Mutating a minibinder against a Bacteroidota phospholipase

The target was a phospholipase from Bacteroidota.

Target sequence: MKKQLILCYCLLIALPLYAQKSETKTLPFDSAAFALSRKQLNSLDAKPFEKLTYNTAGVVLPYRLLAPKEIKSSAKYPLIIALHNSSRLGNDNENQLEPLTRTWLAAAMRTKFPAFVLAPQFETRPTQYAFNDAYQVTTATPQKNLQALLQLIIEMSKNPQIDTKRIYLIGYSMGGSTVQHLWSQQPTLFAAAIAVAGVPDFSNLASIKNKPIWLIHGKQDDENPFSGSQKLFELLKGNTKARFTIYENLNHNNINYPLLATDELAKWLFKWKLTKH

Starting binder sequence: SDDDDEDAADEAAIRRLQWLLAQTKDAYLEQAIELYIAYHESKMRARRGDGGNPARTKAELDEALELYLRSL

In silico complex, binder last:
Amino acid sequence: MKKQLILCYCLLIALPLYAQKSETKTLPFDSAAFALSRKQLNSLDAKPFEKLTYNTAGVVLPYRLLAPKEIKSSAKYPLIIALHNSSRLGNDNENQLEPLTRTWLAAAMRTKFPAFVLAPQFETRPTQYAFNDAYQVTTATPQKNLQALLQLIIEMSKNPQIDTKRIYLIGYSMGGSTVQHLWSQQPTLFAAAIAVAGVPDFSNLASIKNKPIWLIHGKQDDENPFSGSQKLFELLKGNTKARFTIYENLNHNNINYPLLATDELAKWLFKWKLTKH
Amino acid sequence: SDDDDEDAADEAAIRRLQWLLAQTKDAYLEQAIELYIAYHESKMRARRGDGGNPARTKAELDEALELYLRSL
């Protein structure tokens, strides 16, 4: 009896040893290799990203929609929301297809990870940044135009070919900040999120303590400070579905260098599904 | 104020560069234009005391422009 009680105590103590997944990588930046990866992605035909517009409440939201290469009538597919950086603001319905979003066009990606990919274009910032005195880091707050995207996602969810339990978010820079906001405010809509070099939103931490998120940040980032992602990861203490990849020697402008020639982001997203249990 | 005038100049440059970015198919020029936009954004952040490193971003822009010129 004493021996079984001691073993139970050891097991209970051992259970809290689940550490959040944080990894630090040193990756020498190669500007020529980065440019070549971008050139290869730009050579992909973007025509499969159909040009569409969504109109709601006097707001026009341009978007591109990639469908699975082959749609099986009995199957449902994930919906990926790919959010662009601030350099891609506009209304041309072309420029939002930045390199990270273009990765979904690769033949290997379309074969291995069949999905709908929705890439909206914002004309003005969907999130604004301000220093937050309570957290001592810069935080992001939503703008009104983000509501048009939420309405579009709800409309897309009515498509019987979309798996409403596998709606994913991915974004870089401004897009990463918008991902973090949407993920935190909509815990029952999004199954997982990847935020690259984003600015955090701390306004709904309790709702996301068990929700999957992958934070990717360069430690040399002077534009969206690394400290914001570090603070978010610390505040998510105990979330065993949170992942943080730190690149010691990358900055805001080159953080996508390790991300353009891999399927690891898609592989990680596809692990997650909303549950009703 | 001088800061308001400089912000307006940076914002105007950003809008012009965003228009140019939408016109380009060349991946090297695309990267250079993105860094040029980032340079203006970094100046605005530095001016308001909210991060930014315009000197680093300018150096990265110069490198990207050199890469573009070599690709011609």

All structures and effects described here came from computational assessment of the interface, and none was measured in an experiment.

Round 1. The mutation G52S, in the loop between the binder's second and third helices, ranked far worse than the starting design, our first baseline. Gly52 had formed a backbone-to-backbone hydrogen bond with the target's Asp222. Ser52 rested against the target's Glu223 instead, and the binder took a different pose. Glycine allows close approaches and backbone angles that other residues resist, which this loop may have needed.

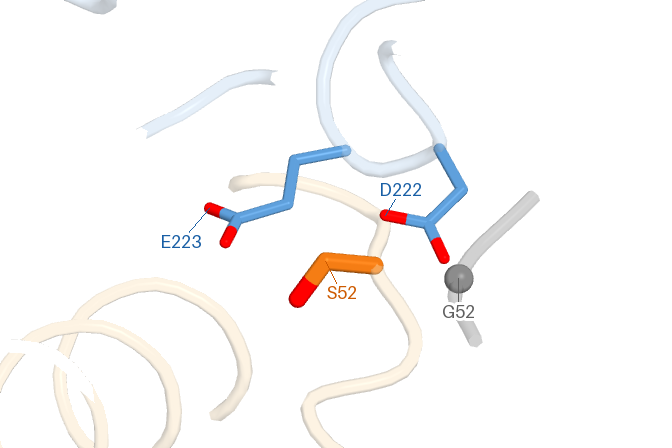
G52S beside the target's Asp222 and Glu223, with the old side chain in gray, the new one in orange and target residues in blue. Throughout, dashed lines are the polar contacts of just the one model drawn; the discussion ignores those that don't recur across predictions.

Round 2. With A22F, in the first helix, the binder was predicted to bind much worse. Ala22 had sat against the target's Asn95. The phenylalanine lay against Phe29, Ser31, Phe34 and Asn254 of the target, in an altered pose. The ring probably could not fit where the methyl group had been, so its new contacts were likely a sign of displacement.

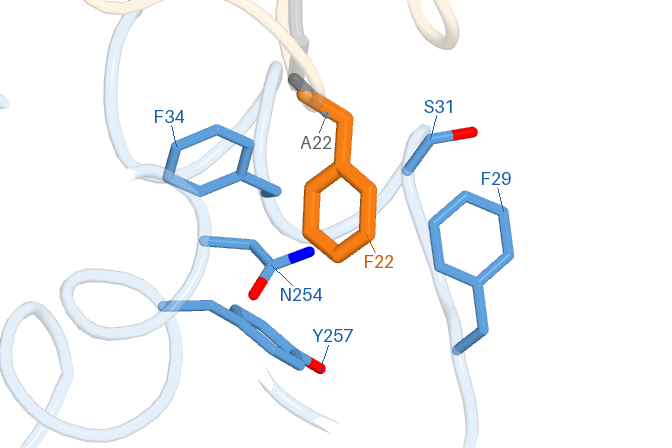
A22F with target residues Phe29, Ser31, Phe34, Asn254 and Tyr257, the old binder overlaid on the new pose.

Round 3. E60K reversed a charge in the third helix and ranked far below the baseline. Glu60 had made hydrogen bonds to the target's Asn251 and Asn253, whereas the variant could not be placed reliably on the target. A carboxylate accepts hydrogen bonds and lysine's amine donates them, so the exchange may have removed a partner these asparagines needed.

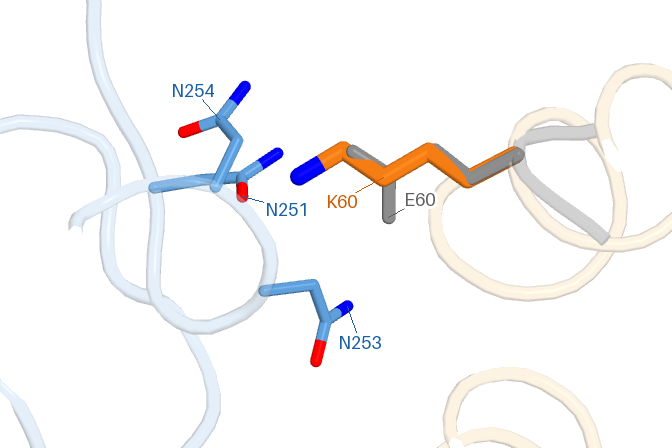
E60K overlaid on the baseline's pose, near target residues Asn251, Asn253 and Asn254.

Round 4. Back in the first helix, L21T was predicted to bind far worse. Leu21 had nestled against the target's Ser87, Arg88 and Asn95, and with threonine no dependable pose emerged. Threonine is shorter and branches next to the backbone, so it may have both missed that surface and strained the helix.

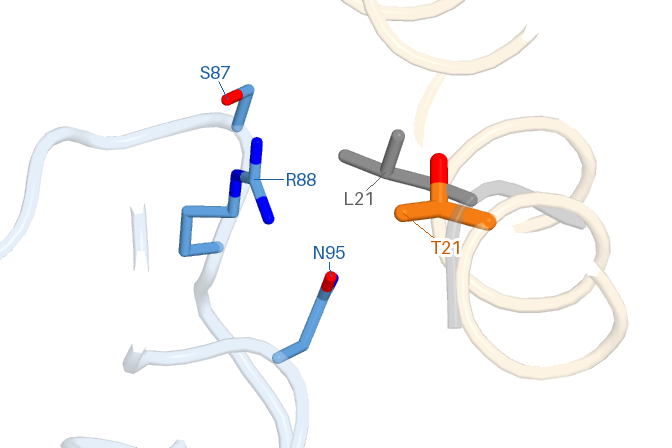
L21T overlaid on the baseline's pose, near target residues Ser87, Arg88 and Asn95.

Round 5. T57V, in the third helix, ranked better and became the baseline. Swapping a hydroxyl for a methyl group changed little directly, since both residues only grazed the target's Glu223 and Asn253. Elsewhere, the binder's Arg56 gained a salt bridge to Glu223 and lost its hydrogen bond to the backbone of the target's Gln220, while Glu60 let go of Asn253. The binder's Lys25 gained a backbone hydrogen bond to the target's Asn42, though it also approached the like-charged Arg102. The benefit may have come from this resettling, as the contacts of residue 57 itself did not explain it.

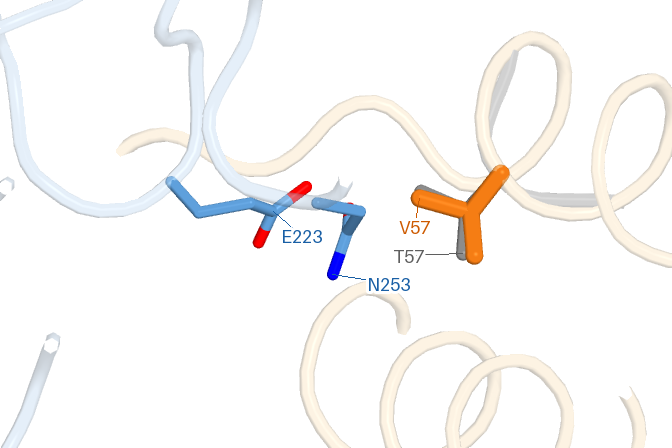
T57V beside the target's Glu223 and Asn253.

Round 6. The mutation D50I, in the same loop as Gly52, was predicted to bind better, and it joined Val57 in the baseline. Asp50 had offered a hydrogen bond to the target's Thr138. Isoleucine lay across Tyr129, Ala130, Phe131 and Thr138, a largely nonpolar patch on the target's strands. Covering that surface with hydrocarbon was presumably worth more than the polar bond it replaced.

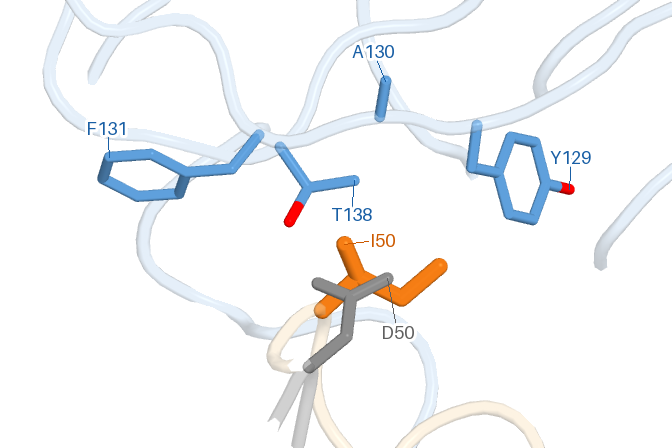
D50I with target residues Tyr129, Ala130, Phe131 and Thr138.

Round 7. V57L ranked about level with the baseline, so valine stayed. Val57 by now rested against the target's Glu223, and leucine did the same. The binder's Arg45 also came near the target's Arg125, another positive charge. The extra carbon found no new partner, which suggested that either of these aliphatic side chains would serve.

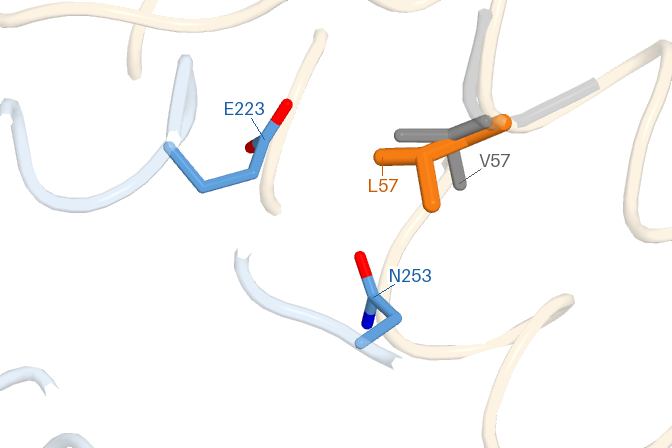
V57L beside the target's Glu223 and Asn253.

Round 8. In the second helix, E30Q ranked worse. Glu30 had formed salt bridges with the target's Arg38 and Arg88, leaned on Arg88 and hydrogen-bonded to Asn42. The neutral glutamine kept only the bond to Asn42. The binder's Glu34 also lost a hydrogen bond to the target's Ser87, while its Leu67 picked up a contact with the target's Ala32. Losing hold of both arginines was the likely cost.

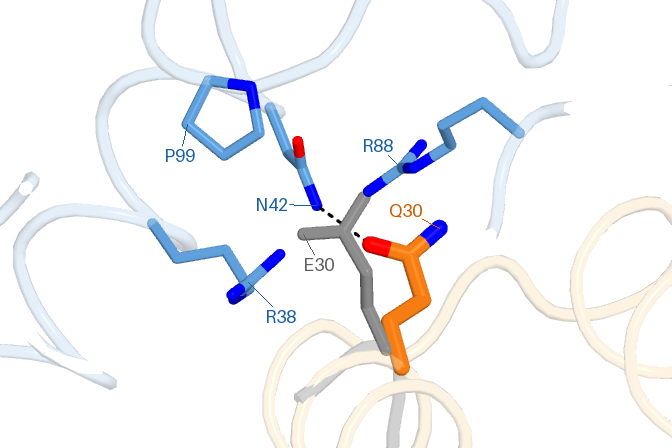
E30Q among target residues Arg38, Asn42, Arg88 and Pro99.

Round 9. I50L left predicted binding essentially unchanged and was not kept. Leucine still covered the target's Tyr129, Ala130 and Phe131, though it no longer reached Thr138. The binder's Ala27 and Arg56 also lost packing against the target's Arg38 and Asp222, respectively. Nonpolar bulk seemed to matter more on this patch than the exact branching.

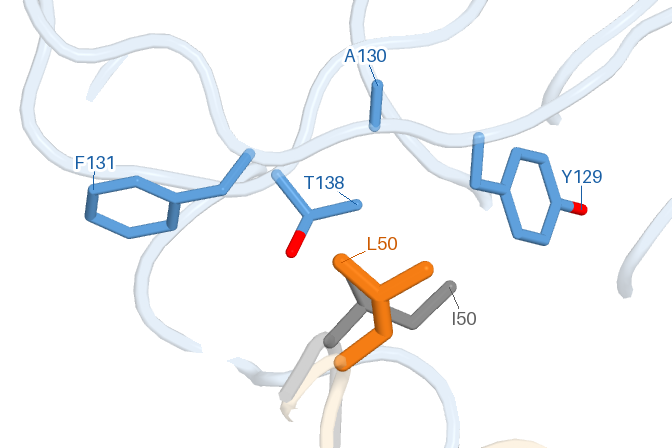
I50L with target residues Tyr129, Ala130, Phe131 and Thr138.

Round 10. With L21D, the design was predicted to bind worse than the baseline. Aspartate made a salt bridge with the target's Arg88 and a hydrogen bond to Asn95, in place of leucine's packing on those two residues and Ser87. The new bonds looked attractive, but charged groups give up favorable contacts with water to make them. Together with threonine, this result suggested that short polar side chains could not replace leucine's nonpolar bulk.

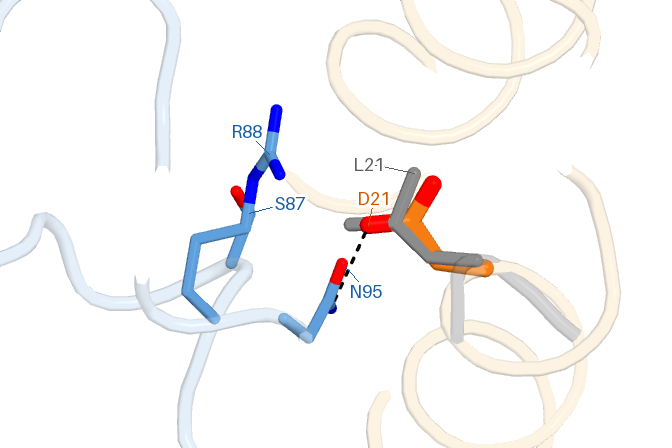
L21D with target residues Ser87, Arg88 and Asn95.

Round 11. K25F, in the loop between the first two helices, ranked much worse. It removed the positive charge near the target's Arg102, but the backbone hydrogen bond to Asn42 disappeared too, and Phe25 found no lasting contact with the target. The binder's Arg56 also stopped packing against the target's Asp222. The ring may have disturbed the loop, although these contacts did not fully account for so large a drop.

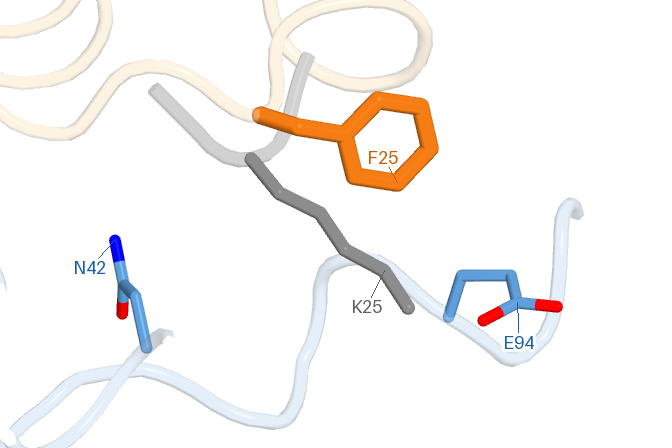
K25F with the target's Asn42 and Glu94.

Round 12. Shortening a side chain in the second helix, I37V made no real difference to the ranking, and isoleucine stayed. Both residues lay against the target's Ser87, which the binder's Gln18 now touched as well. Valine was apparently large enough for this small contact.

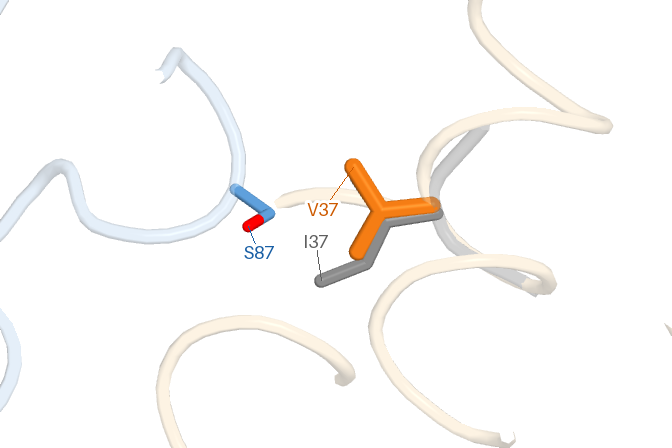
I37V beside the target's Ser87.

Round 13. For E60P, predicted binding was far worse. The baseline's Glu60 had hydrogen-bonded to the target's Asn251, and the proline variant yielded no trustworthy pose. Proline could not supply that bond and may also have kinked the third helix. Since lysine had fared similarly, the common cause was plausibly the missing carboxylate.

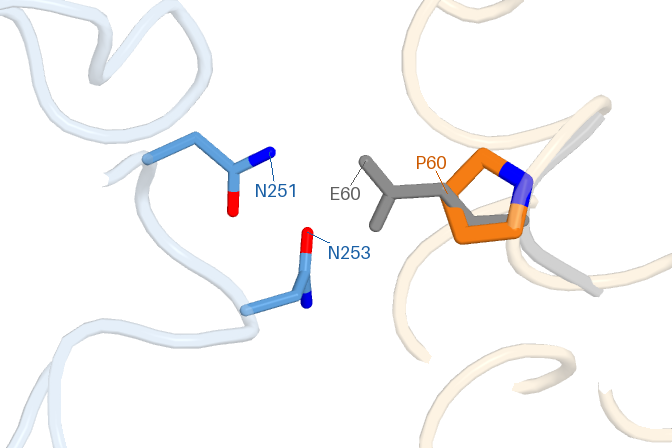
E60P overlaid on the baseline's pose, near the target's Asn251 and Asn253.

Round 14. E30Y ranked roughly the same as the baseline, which kept its glutamate. Tyrosine gave up both salt bridges, but it hydrogen-bonded to the target's Asn42 and Arg88 and packed against Asn42. The binder's Gln18 shifted its hydrogen bonding from the backbone of the target's Ser86 to that of Ser87 and Leu89. On the binder, Ala27 also gained contact with the target's Ala35, and Leu21 drew away from Ser87 and Arg88. A negative charge was thus dispensable at position 30. Glutamate and tyrosine both engaged Arg88, which may be what set them apart from glutamine.

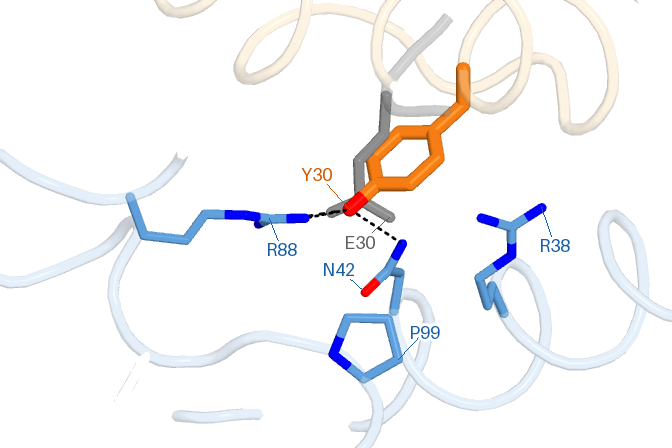
E30Y among target residues Arg38, Asn42, Arg88 and Pro99.

Round 15. R45K, in the second helix, was predicted to bind about as well as the baseline and was not adopted. Like arginine, lysine packed against the target's Glu223 and made hydrogen bonds to that residue's backbone and to Asn224. It lost the salt bridge to Glu223 but added contact with the target's Tyr129. The shared hydrogen bonds and packing may have mattered more than the salt bridge.

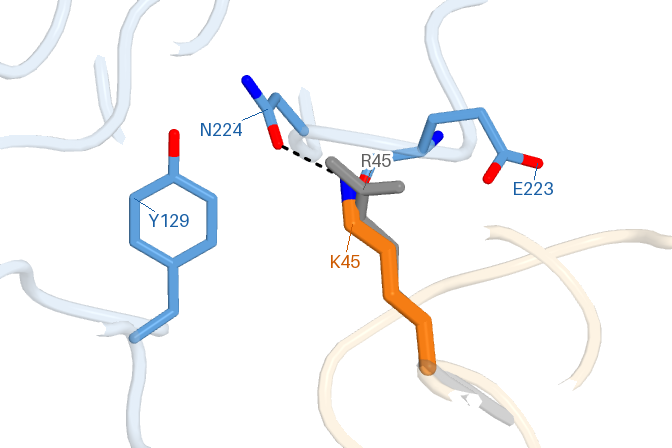
R45K with target residues Tyr129, Glu223 and Asn224.

The best design overall carried T57V and D50I. It ranked far better than the start, and its interface was predicted with confidence.

Final binder sequence: SDDDDEDAADEAAIRRLQWLLAQTKDAYLEQAIELYIAYHESKMRARRGIGGNPARVKAELDEALELYLRSL

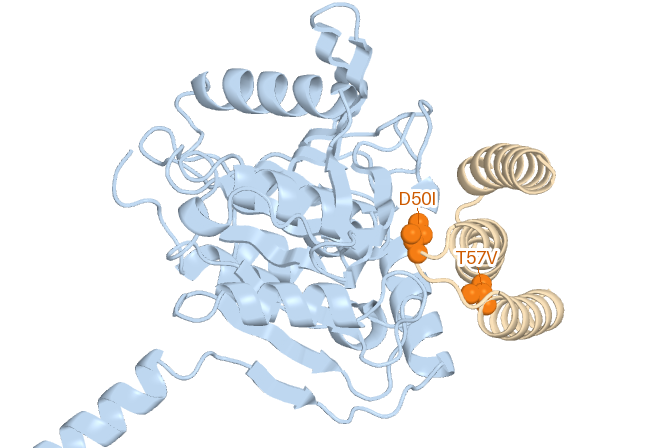
The final complex, with the target in pale blue, the binder in pale orange and the side chains changed by D50I and T57V as orange spheres.

Taken together, the predictions favored nonpolar side chains at three binder positions: isoleucine or leucine at 50, over the target's Tyr129 to Phe131; leucine at 21, against Ser87, Arg88 and Asn95; and valine or leucine at 57, beside Glu223. At 37, isoleucine and valine served equally. They favored staying small at the binder's Ala22 and Gly52, where larger residues changed the pose.

Among the polar contacts, the predictions favored glutamate at 60 facing the target's Asn251, glutamate or tyrosine at 30 reaching Asn42 and Arg88, and arginine or lysine at 45 bonding to Glu223 and Asn224. The binder's Glu34 and Arg56 added modelled salt bridges to Arg38 and Arg88 and to Asp222 and Glu223, respectively, but neither was mutated. The predictions argued against short polar residues at 21, phenylalanine in place of Lys25, glutamine at 30, and lysine or proline at 60.